Scientist: The target is a plant O-methyltransferase dimerisation domain-containing protein from Actinomycetes.

Target sequence: MTFNLQATRDVVEIITGGWRAQALYTAVKLGLPDHVEAGRTTRSELAESAGVNEEGIQRLMRLLVAMGVFEGNGSTGYRNTEVSAALLDGPSPCATCACSTARSSTPPGDTPTTP

Starting minibinder: SVLDEFVSEVSELAEKSGVSPEVVKRFEKHAEILKKLFEKDGDEELEELIEAPMDGYLGVLEIILANDDDD

The two are predicted to dock like this:
Amino acid sequence: MTFNLQATRDVVEIITGGWRAQALYTAVKLGLPDHVEAGRTTRSELAESAGVNEEGIQRLMRLLVAMGVFEGNGSTGYRNTEVSAALLDGPSPCATCACSTARSSTPPGDTPTTP
Amino acid sequence: SVLDEFVSEVSELAEKSGVSPEVVKRFEKHAEILKKLFEKDGDEELEELIEAPMDGYLGVLEIILANDDDD
Repeated sequence: MTFNLQATRDVVEIITGGWRAQALYTAVKLGLPDHVEAGRTTRSELAESAGVNEEGIQRLMRLLVAMGVFEGNGSTGYRNTEVSAALLDGPSPCATCACSTARSSTPPGDTPTTP
Repeated sequence: SVLDEFVSEVSELAEKSGVSPEVVKRFEKHAEILKKLFEKDGDEELEELIEAPMDGYLGVLEIILANDDDD
């Protein structure tokens, strides 16, 4: 019986999933989405504002970018995505802003169909 | 191997940052499972799957180490 490559990948993803969850938790604990939103976007700026070493920030952010949580790089600056923006401090910050903007704009299905 | 180098780095950083022996032991058990899987089914795609998570976990440990310093 030949081995099952998909099952092997599934086990690897489960084991490494814990490390990815720890990385996300650490980013939230350090307030990285909020720092990026405030304009502190480079590796050294994030390390300074979070009070941690640059190498740790670089390694952490490389994983988060690979996960699609952030975009960019430490040299030119990281950017928030919809994923990291969901972690910004506040009561549903992106959802609230998006809902307010959407309510101000009529939803696509709210306009009468043209004959 | 890539896993052997990763385990060595984790052990070094964990010792320096004072992470509990229980956490290190649990990590080593997970690394043993990965090692057995790579012996049976290892390929470049599996190595790529662990590369970024390994970097991220090392980053977490380096951040713990920085926070362990005095004010």

Colleague: All structures and changes in binding here are predictions, not measurements.

Scientist: With the starting binder as our template, will Ile50→Tyr + Ile63→Pro let it engage the target more strongly?

Colleague: No, far less strongly, by prediction. In the binder's third helix, Ile50 rests on target Thr16, while Ile63 nestles among target Thr26, Leu30, Val52, Gly56 and Leu60. The candidate has no reliable placement. Proline probably disrupts the helix, though tyrosine may contribute.

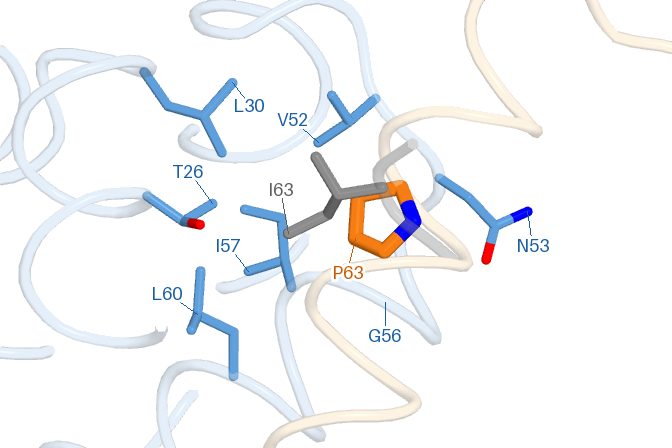
Ile63→Pro, with the old side chain gray, the new one orange, and target residues including Thr26, Leu30 and Leu60 blue. The close-ups each come from a single predicted structure, whose polar contacts are dashed; a bond that most other predictions lack is treated as absent in the text.

Scientist: True or false: Glu62→Leu + Ala66→Leu binds less tightly than the template.

Colleague: False; predicted binding is roughly equal, so the template stays. Binder Leu62 gives up a salt bridge to target Arg59 and a hydrogen bond to Gly56's backbone, but removes a negative charge beside target Glu55. Those effects may cancel. Binder position 66 shifts from target Val52 to Asn53.

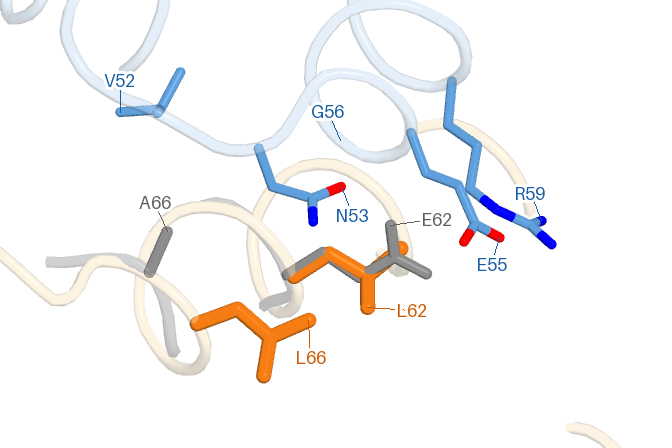
Glu62→Leu + Ala66→Leu beside target Val52, Asn53, Glu55 and Arg59.

Scientist: Does Asp55→Trp + Gly56→Phe show enhanced affinity?

Colleague: No, computed affinity is greatly diminished, with no dependable bound structure. Binder Asp55 loses the charge that pairs with target Arg62. Binder Gly56 just grazes target Arg59, Leu60 and Leu63, and a ring there may crowd them.

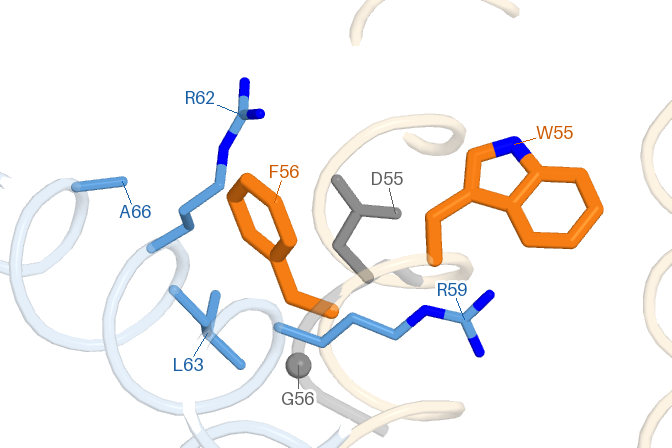
Asp55→Trp + Gly56→Phe near target Arg59, Arg62 and Leu63.

Scientist: Does Pro53→Thr + Leu58→Asp retain, exceed or fall short of the template's binding?

Colleague: It falls far short in the prediction. Binder Pro53 sits against target Thr16, Trp19 and Leu63, and binder Leu58 against target Arg59. The new contacts are uncertain, but polar replacements may spoil this packing.

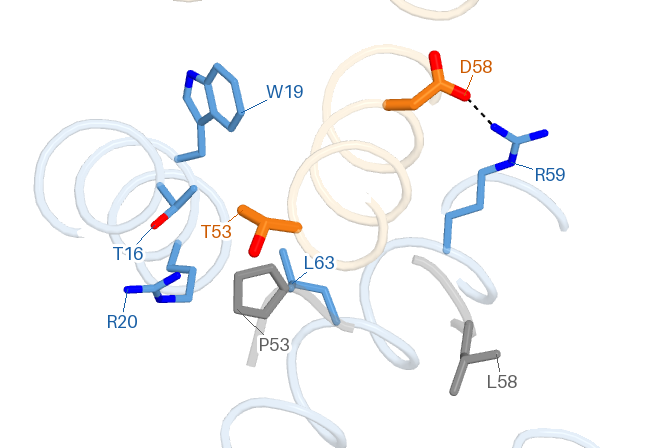
Pro53→Thr + Leu58→Asp with target Thr16, Trp19, Arg59 and Leu63.

Scientist: Is Tyr57→Lys + Glu62→Met likely to strengthen binding?

Colleague: No, it is predicted to weaken it severely, and no clear docking emerges. The binder loses both Tyr57's ring against target Trp19 and Glu62's salt bridge. Putting a charge beside tryptophan may be the costlier change.

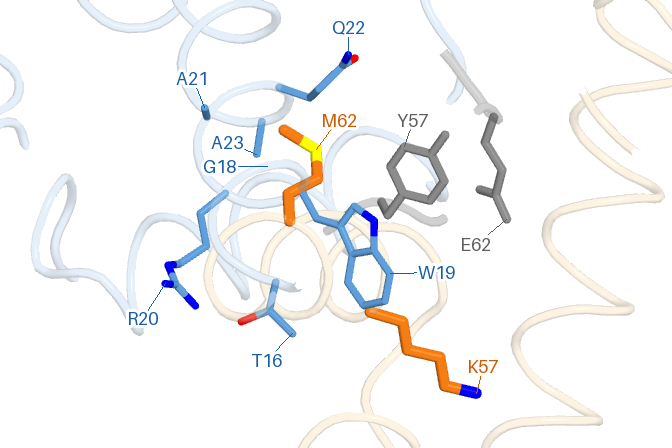
Tyr57→Lys + Glu62→Met, overlaid on the template's pose, with target Trp19, Gln22 and Ala23.

Scientist: Will Glu44→Lys + Pro53→Tyr make the binder engage more strongly?

Colleague: No, modelled binding is far weaker. Binder Glu44, in the third helix, has no lasting target contact, whereas Pro53 lies within the interface. With the candidate's placement unresolved, contacts cannot say which swap matters.

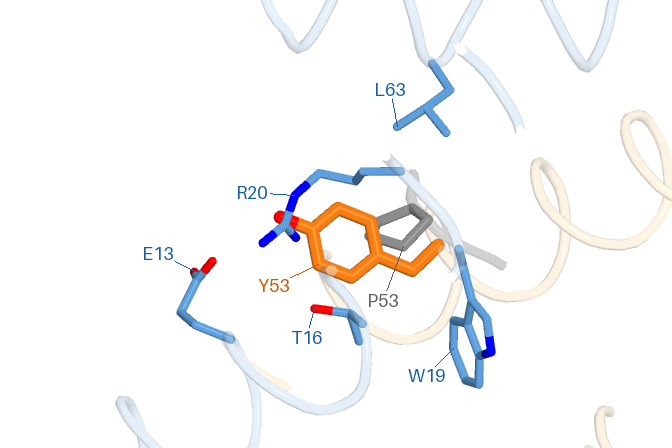
Pro53→Tyr, superimposed on the template's pose, near target Thr16, Trp19 and Leu63.

Scientist: True or false: Glu45→Phe + Glu62→Phe binds less tightly than the template.

Colleague: True, much less tightly, by prediction. These binder glutamates pair with target Arg9 and Arg59, respectively. No trustworthy complex emerges, and losing both salt bridges may be too costly.

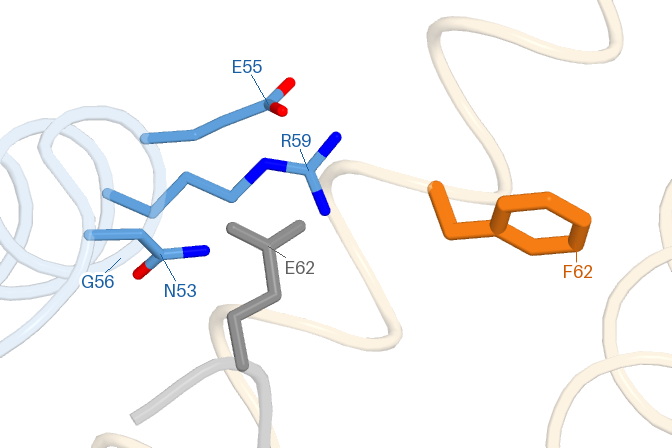
Glu62→Phe, laid onto the template's pose, beside target Glu55, Gly56 and Arg59.

Scientist: Does Phe6→Trp + Pro53→Trp enhance affinity?

Colleague: No, expected affinity drops sharply. Phe6, in the binder's first helix, and Pro53 both lean on target Trp19. Enlarging both could overcrowd it, although the resulting arrangement is uncertain.

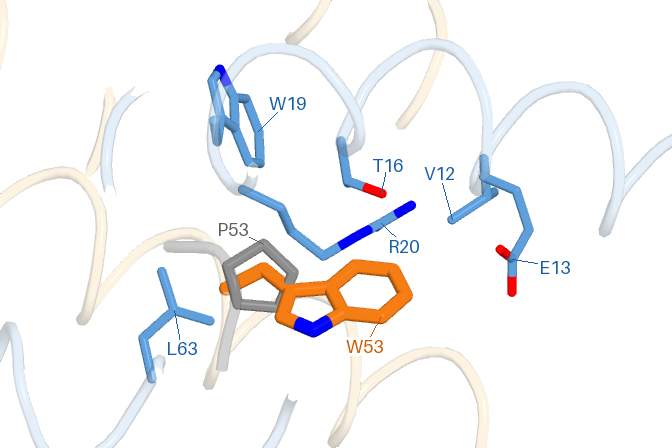
Pro53→Trp among target Thr16, Trp19, Arg20 and Leu63.

Scientist: Does Glu62→Met + Asn67→Tyr retain, exceed or fall short of the template's binding?

Colleague: It exceeds it in the prediction and becomes the template. Binder Met62 lies against target Glu55, Gly56 and Arg59, with a backbone hydrogen bond to Asn53. Binder Tyr67 reaches target Leu30, where asparagine only skims Gly51 and Val52. Added packing and less repulsion may outweigh the lost salt bridges from binder Glu62 and Glu9 to target Arg59. Methionine's acceptance here also casts suspicion on the earlier Tyr57→Lys.

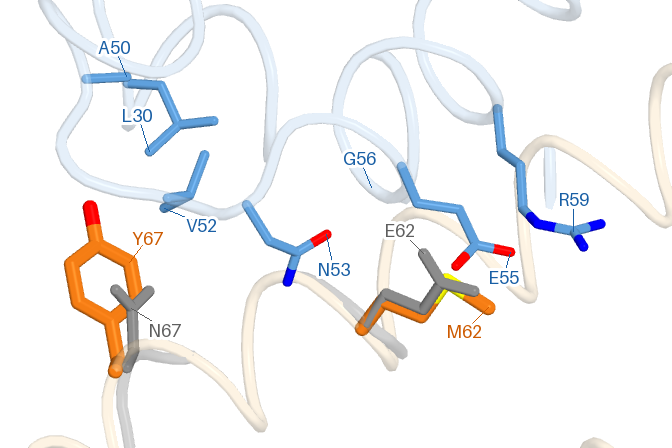
Glu62→Met + Asn67→Tyr with target Leu30, Asn53, Glu55 and Arg59.

Scientist: Is Met54→Ile + Asp55→Ser likely to strengthen binding?

Colleague: No, computed binding weakens greatly. Binder position 54 only brushes target Trp19 either way. Binder Asp55, however, now bridges target Arg59 and Arg62, while serine offers just a hydrogen bond to Arg59's backbone. The missing charge is the likely cause, though binder Pro53 also loses target Trp19.

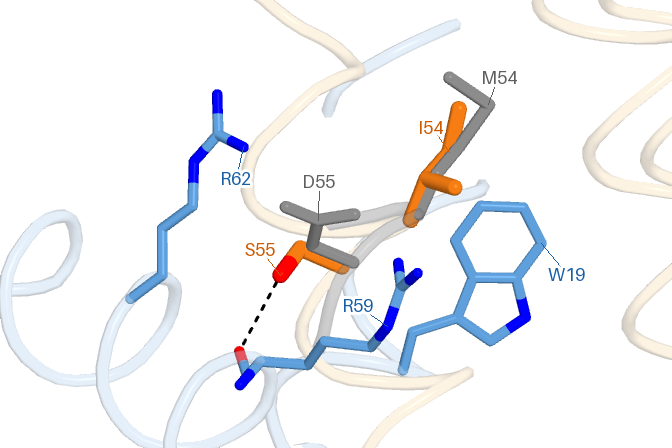
Met54→Ile + Asp55→Ser near target Trp19, Arg59 and Arg62.

Scientist: Will Asp41→Arg + Ala66→His give stronger engagement?

Colleague: No, it is predicted to be weaker. Asp41, in the binder's second helix, hydrogen-bonds to target Thr8; arginine rests on target Phe3 instead. Binder position 66 trades target Val52 for Asn53, and binder Met62 loses its backbone hydrogen bond. The two missing bonds may explain the decline.

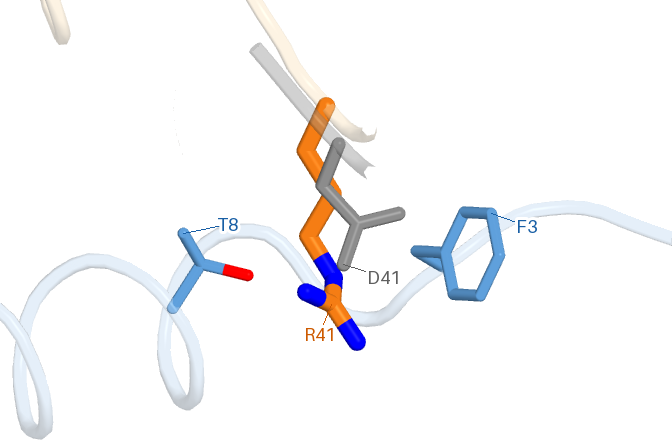
Asp41→Arg beside target Phe3 and Thr8.

Scientist: True or false: His30→Glu + Pro53→Tyr binds less tightly than the template.

Colleague: False; modelled binding is roughly equal, and neither swap is kept. Glu30, in the binder's second helix, stays against target Ile15 and adds a hydrogen bond to Trp19. Binder Tyr53 spreads further than proline and hydrogen-bonds to target Glu13. But packing disappears elsewhere, including binder Phe6 against target Trp19, perhaps offsetting the gains.

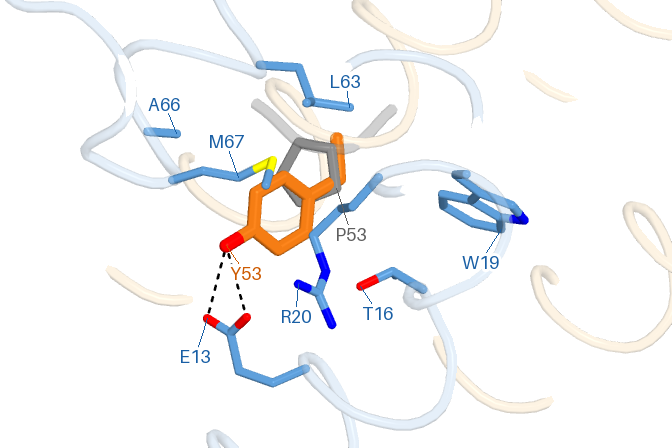
Pro53→Tyr among target Glu13, Thr16, Arg20 and Leu63.

Scientist: Does Leu49→Lys + Asp55→Glu show enhanced affinity?

Colleague: No, predicted affinity is diminished. Leu49, in the binder's third helix, covers target Arg9, Val12 and Glu13, whereas lysine makes only glancing contact. Binder Glu55 keeps the salt bridge to target Arg62 but loses Arg59, suggesting that length matters as well as charge.

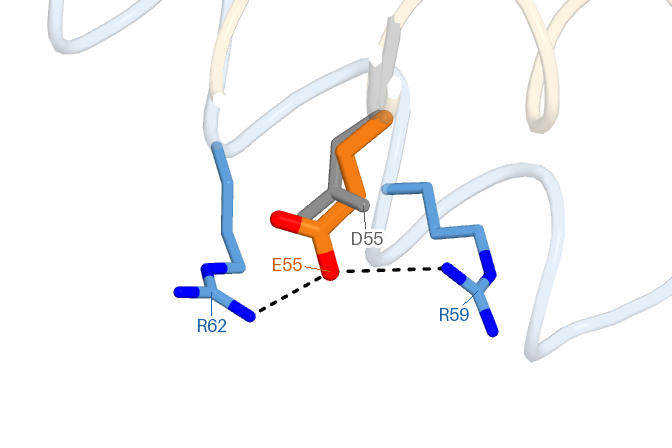
Asp55→Glu with target Arg59 and Arg62.

Scientist: Does His30→Glu + Lys40→Arg retain, exceed or fall short of the template's binding?

Colleague: It is computed to exceed it, so both swaps join the template. Binder Glu30 again hydrogen-bonds to target Trp19, whose ring NH suits a carboxylate. In the same helix, Arg40 hydrogen-bonds to target Thr8, where lysine has no stable contact. Binder Ile50 also gains packing against target Thr16 and Trp19. Either swap, or both, could be responsible.

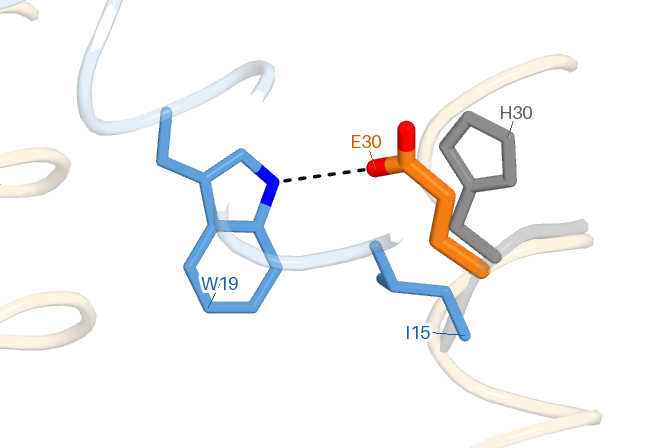
His30→Glu beside target Ile15 and Trp19.

Scientist: Is Ala52→Thr + Pro53→Tyr likely to strengthen binding?

Colleague: No, a large loss is predicted. Binder Ala52 fits against target Leu63, which threonine scarcely contacts. Binder Tyr53 again hydrogen-bonds to target Glu13, but binder Phe6, Leu49 and Ile50 lose contact with target Trp19, Glu13 and Thr16, respectively. The ring may gain its contacts at other residues' expense.

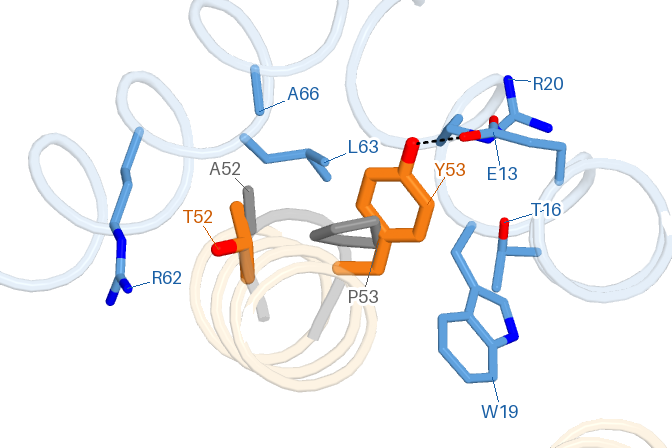
Ala52→Thr + Pro53→Tyr near target Glu13, Trp19, Arg62 and Leu63.

Scientist: Will Leu37→Val + Gly56→Tyr let the binder hold on more strongly?

Colleague: No, far less strongly in the model, with no convincing bound arrangement. Leu37, in the binder's second helix, meets target Thr8 and Val11, which valine may struggle to reach. A ring replacing binder Gly56 may again cause crowding, but neither effect is isolated.

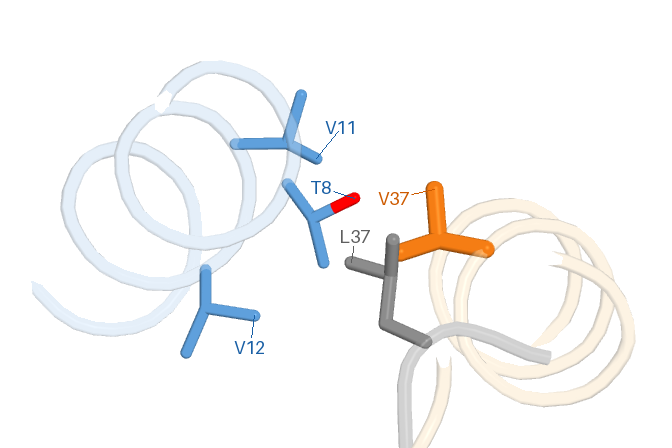
Leu37→Val with target Thr8, Val11 and Val12.

Scientist: True or false: Leu49→Gln + Ala66→Ser binds less tightly than the template.

Colleague: False; it is predicted to bind more tightly, and both swaps are kept. Binder Gln49 retains contact with target Val12 while hydrogen-bonding to Glu13 and Arg9's backbone. Binder Ser66 turns alanine's faint contact into packing against target Val52 and Asn53, plus a hydrogen bond to Asn53's backbone. These bonds plausibly outweigh binder Met62's lost contact with target Arg59.

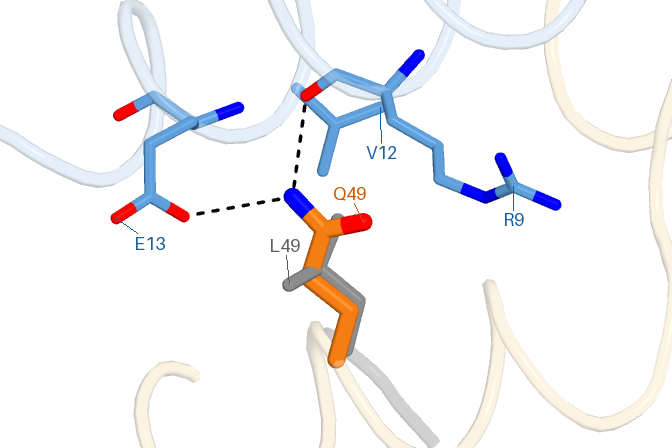
Leu49→Gln beside target Arg9, Val12 and Glu13.

Scientist: Which design is best overall?

Colleague: That last candidate, with far stronger predicted binding than the start. It carries His30→Glu + Lys40→Arg + Leu49→Gln + Glu62→Met + Ala66→Ser + Asn67→Tyr.

Final sequence: SVLDEFVSEVSELAEKSGVSPEVVKRFEKEAEILKKLFERDGDEELEEQIEAPMDGYLGVLMIILSYDDDD

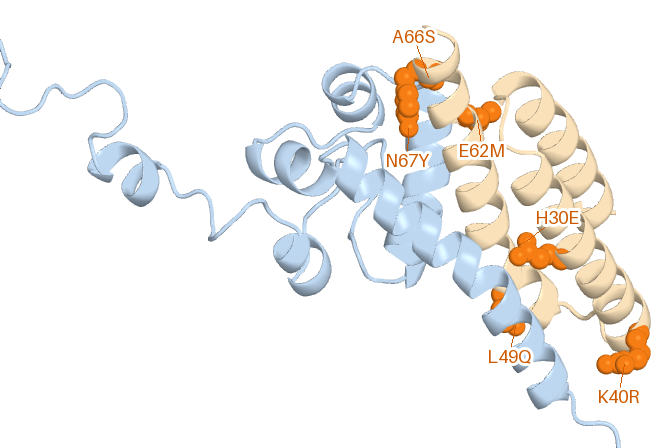
The final complex, with the target pale blue, the binder pale orange and side chains changed from the start as orange spheres.

Scientist: What does this target want from a binder?

Colleague: The predictions favor a hydrophobic core with well-placed polar partners. Binder Phe6, Phe27, Leu34, Ile50, Pro53 and Tyr57 surround target Trp19, while binder Leu37 covers target Val11, and binder Ile63 and Tyr67 cover target Leu30 and Val52. Binder Asp55 supplies a short acidic side chain for target Arg59 and Arg62, and uncharged Met62 suits the spot beside target Glu55. Hydrogen-bonding side chains are favored at binder positions 30, for target Trp19; 40 and 41, for Thr8; 49, for Arg9 and Glu13; and 66, for Asn53.

Because the swaps come in pairs, individual lessons remain inferences. Still, the predictions favor keeping binder positions 52, 53 and 56 small, preserving aspartate at 41 and 55, and avoiding lysine at 49 or 57 and proline at 63.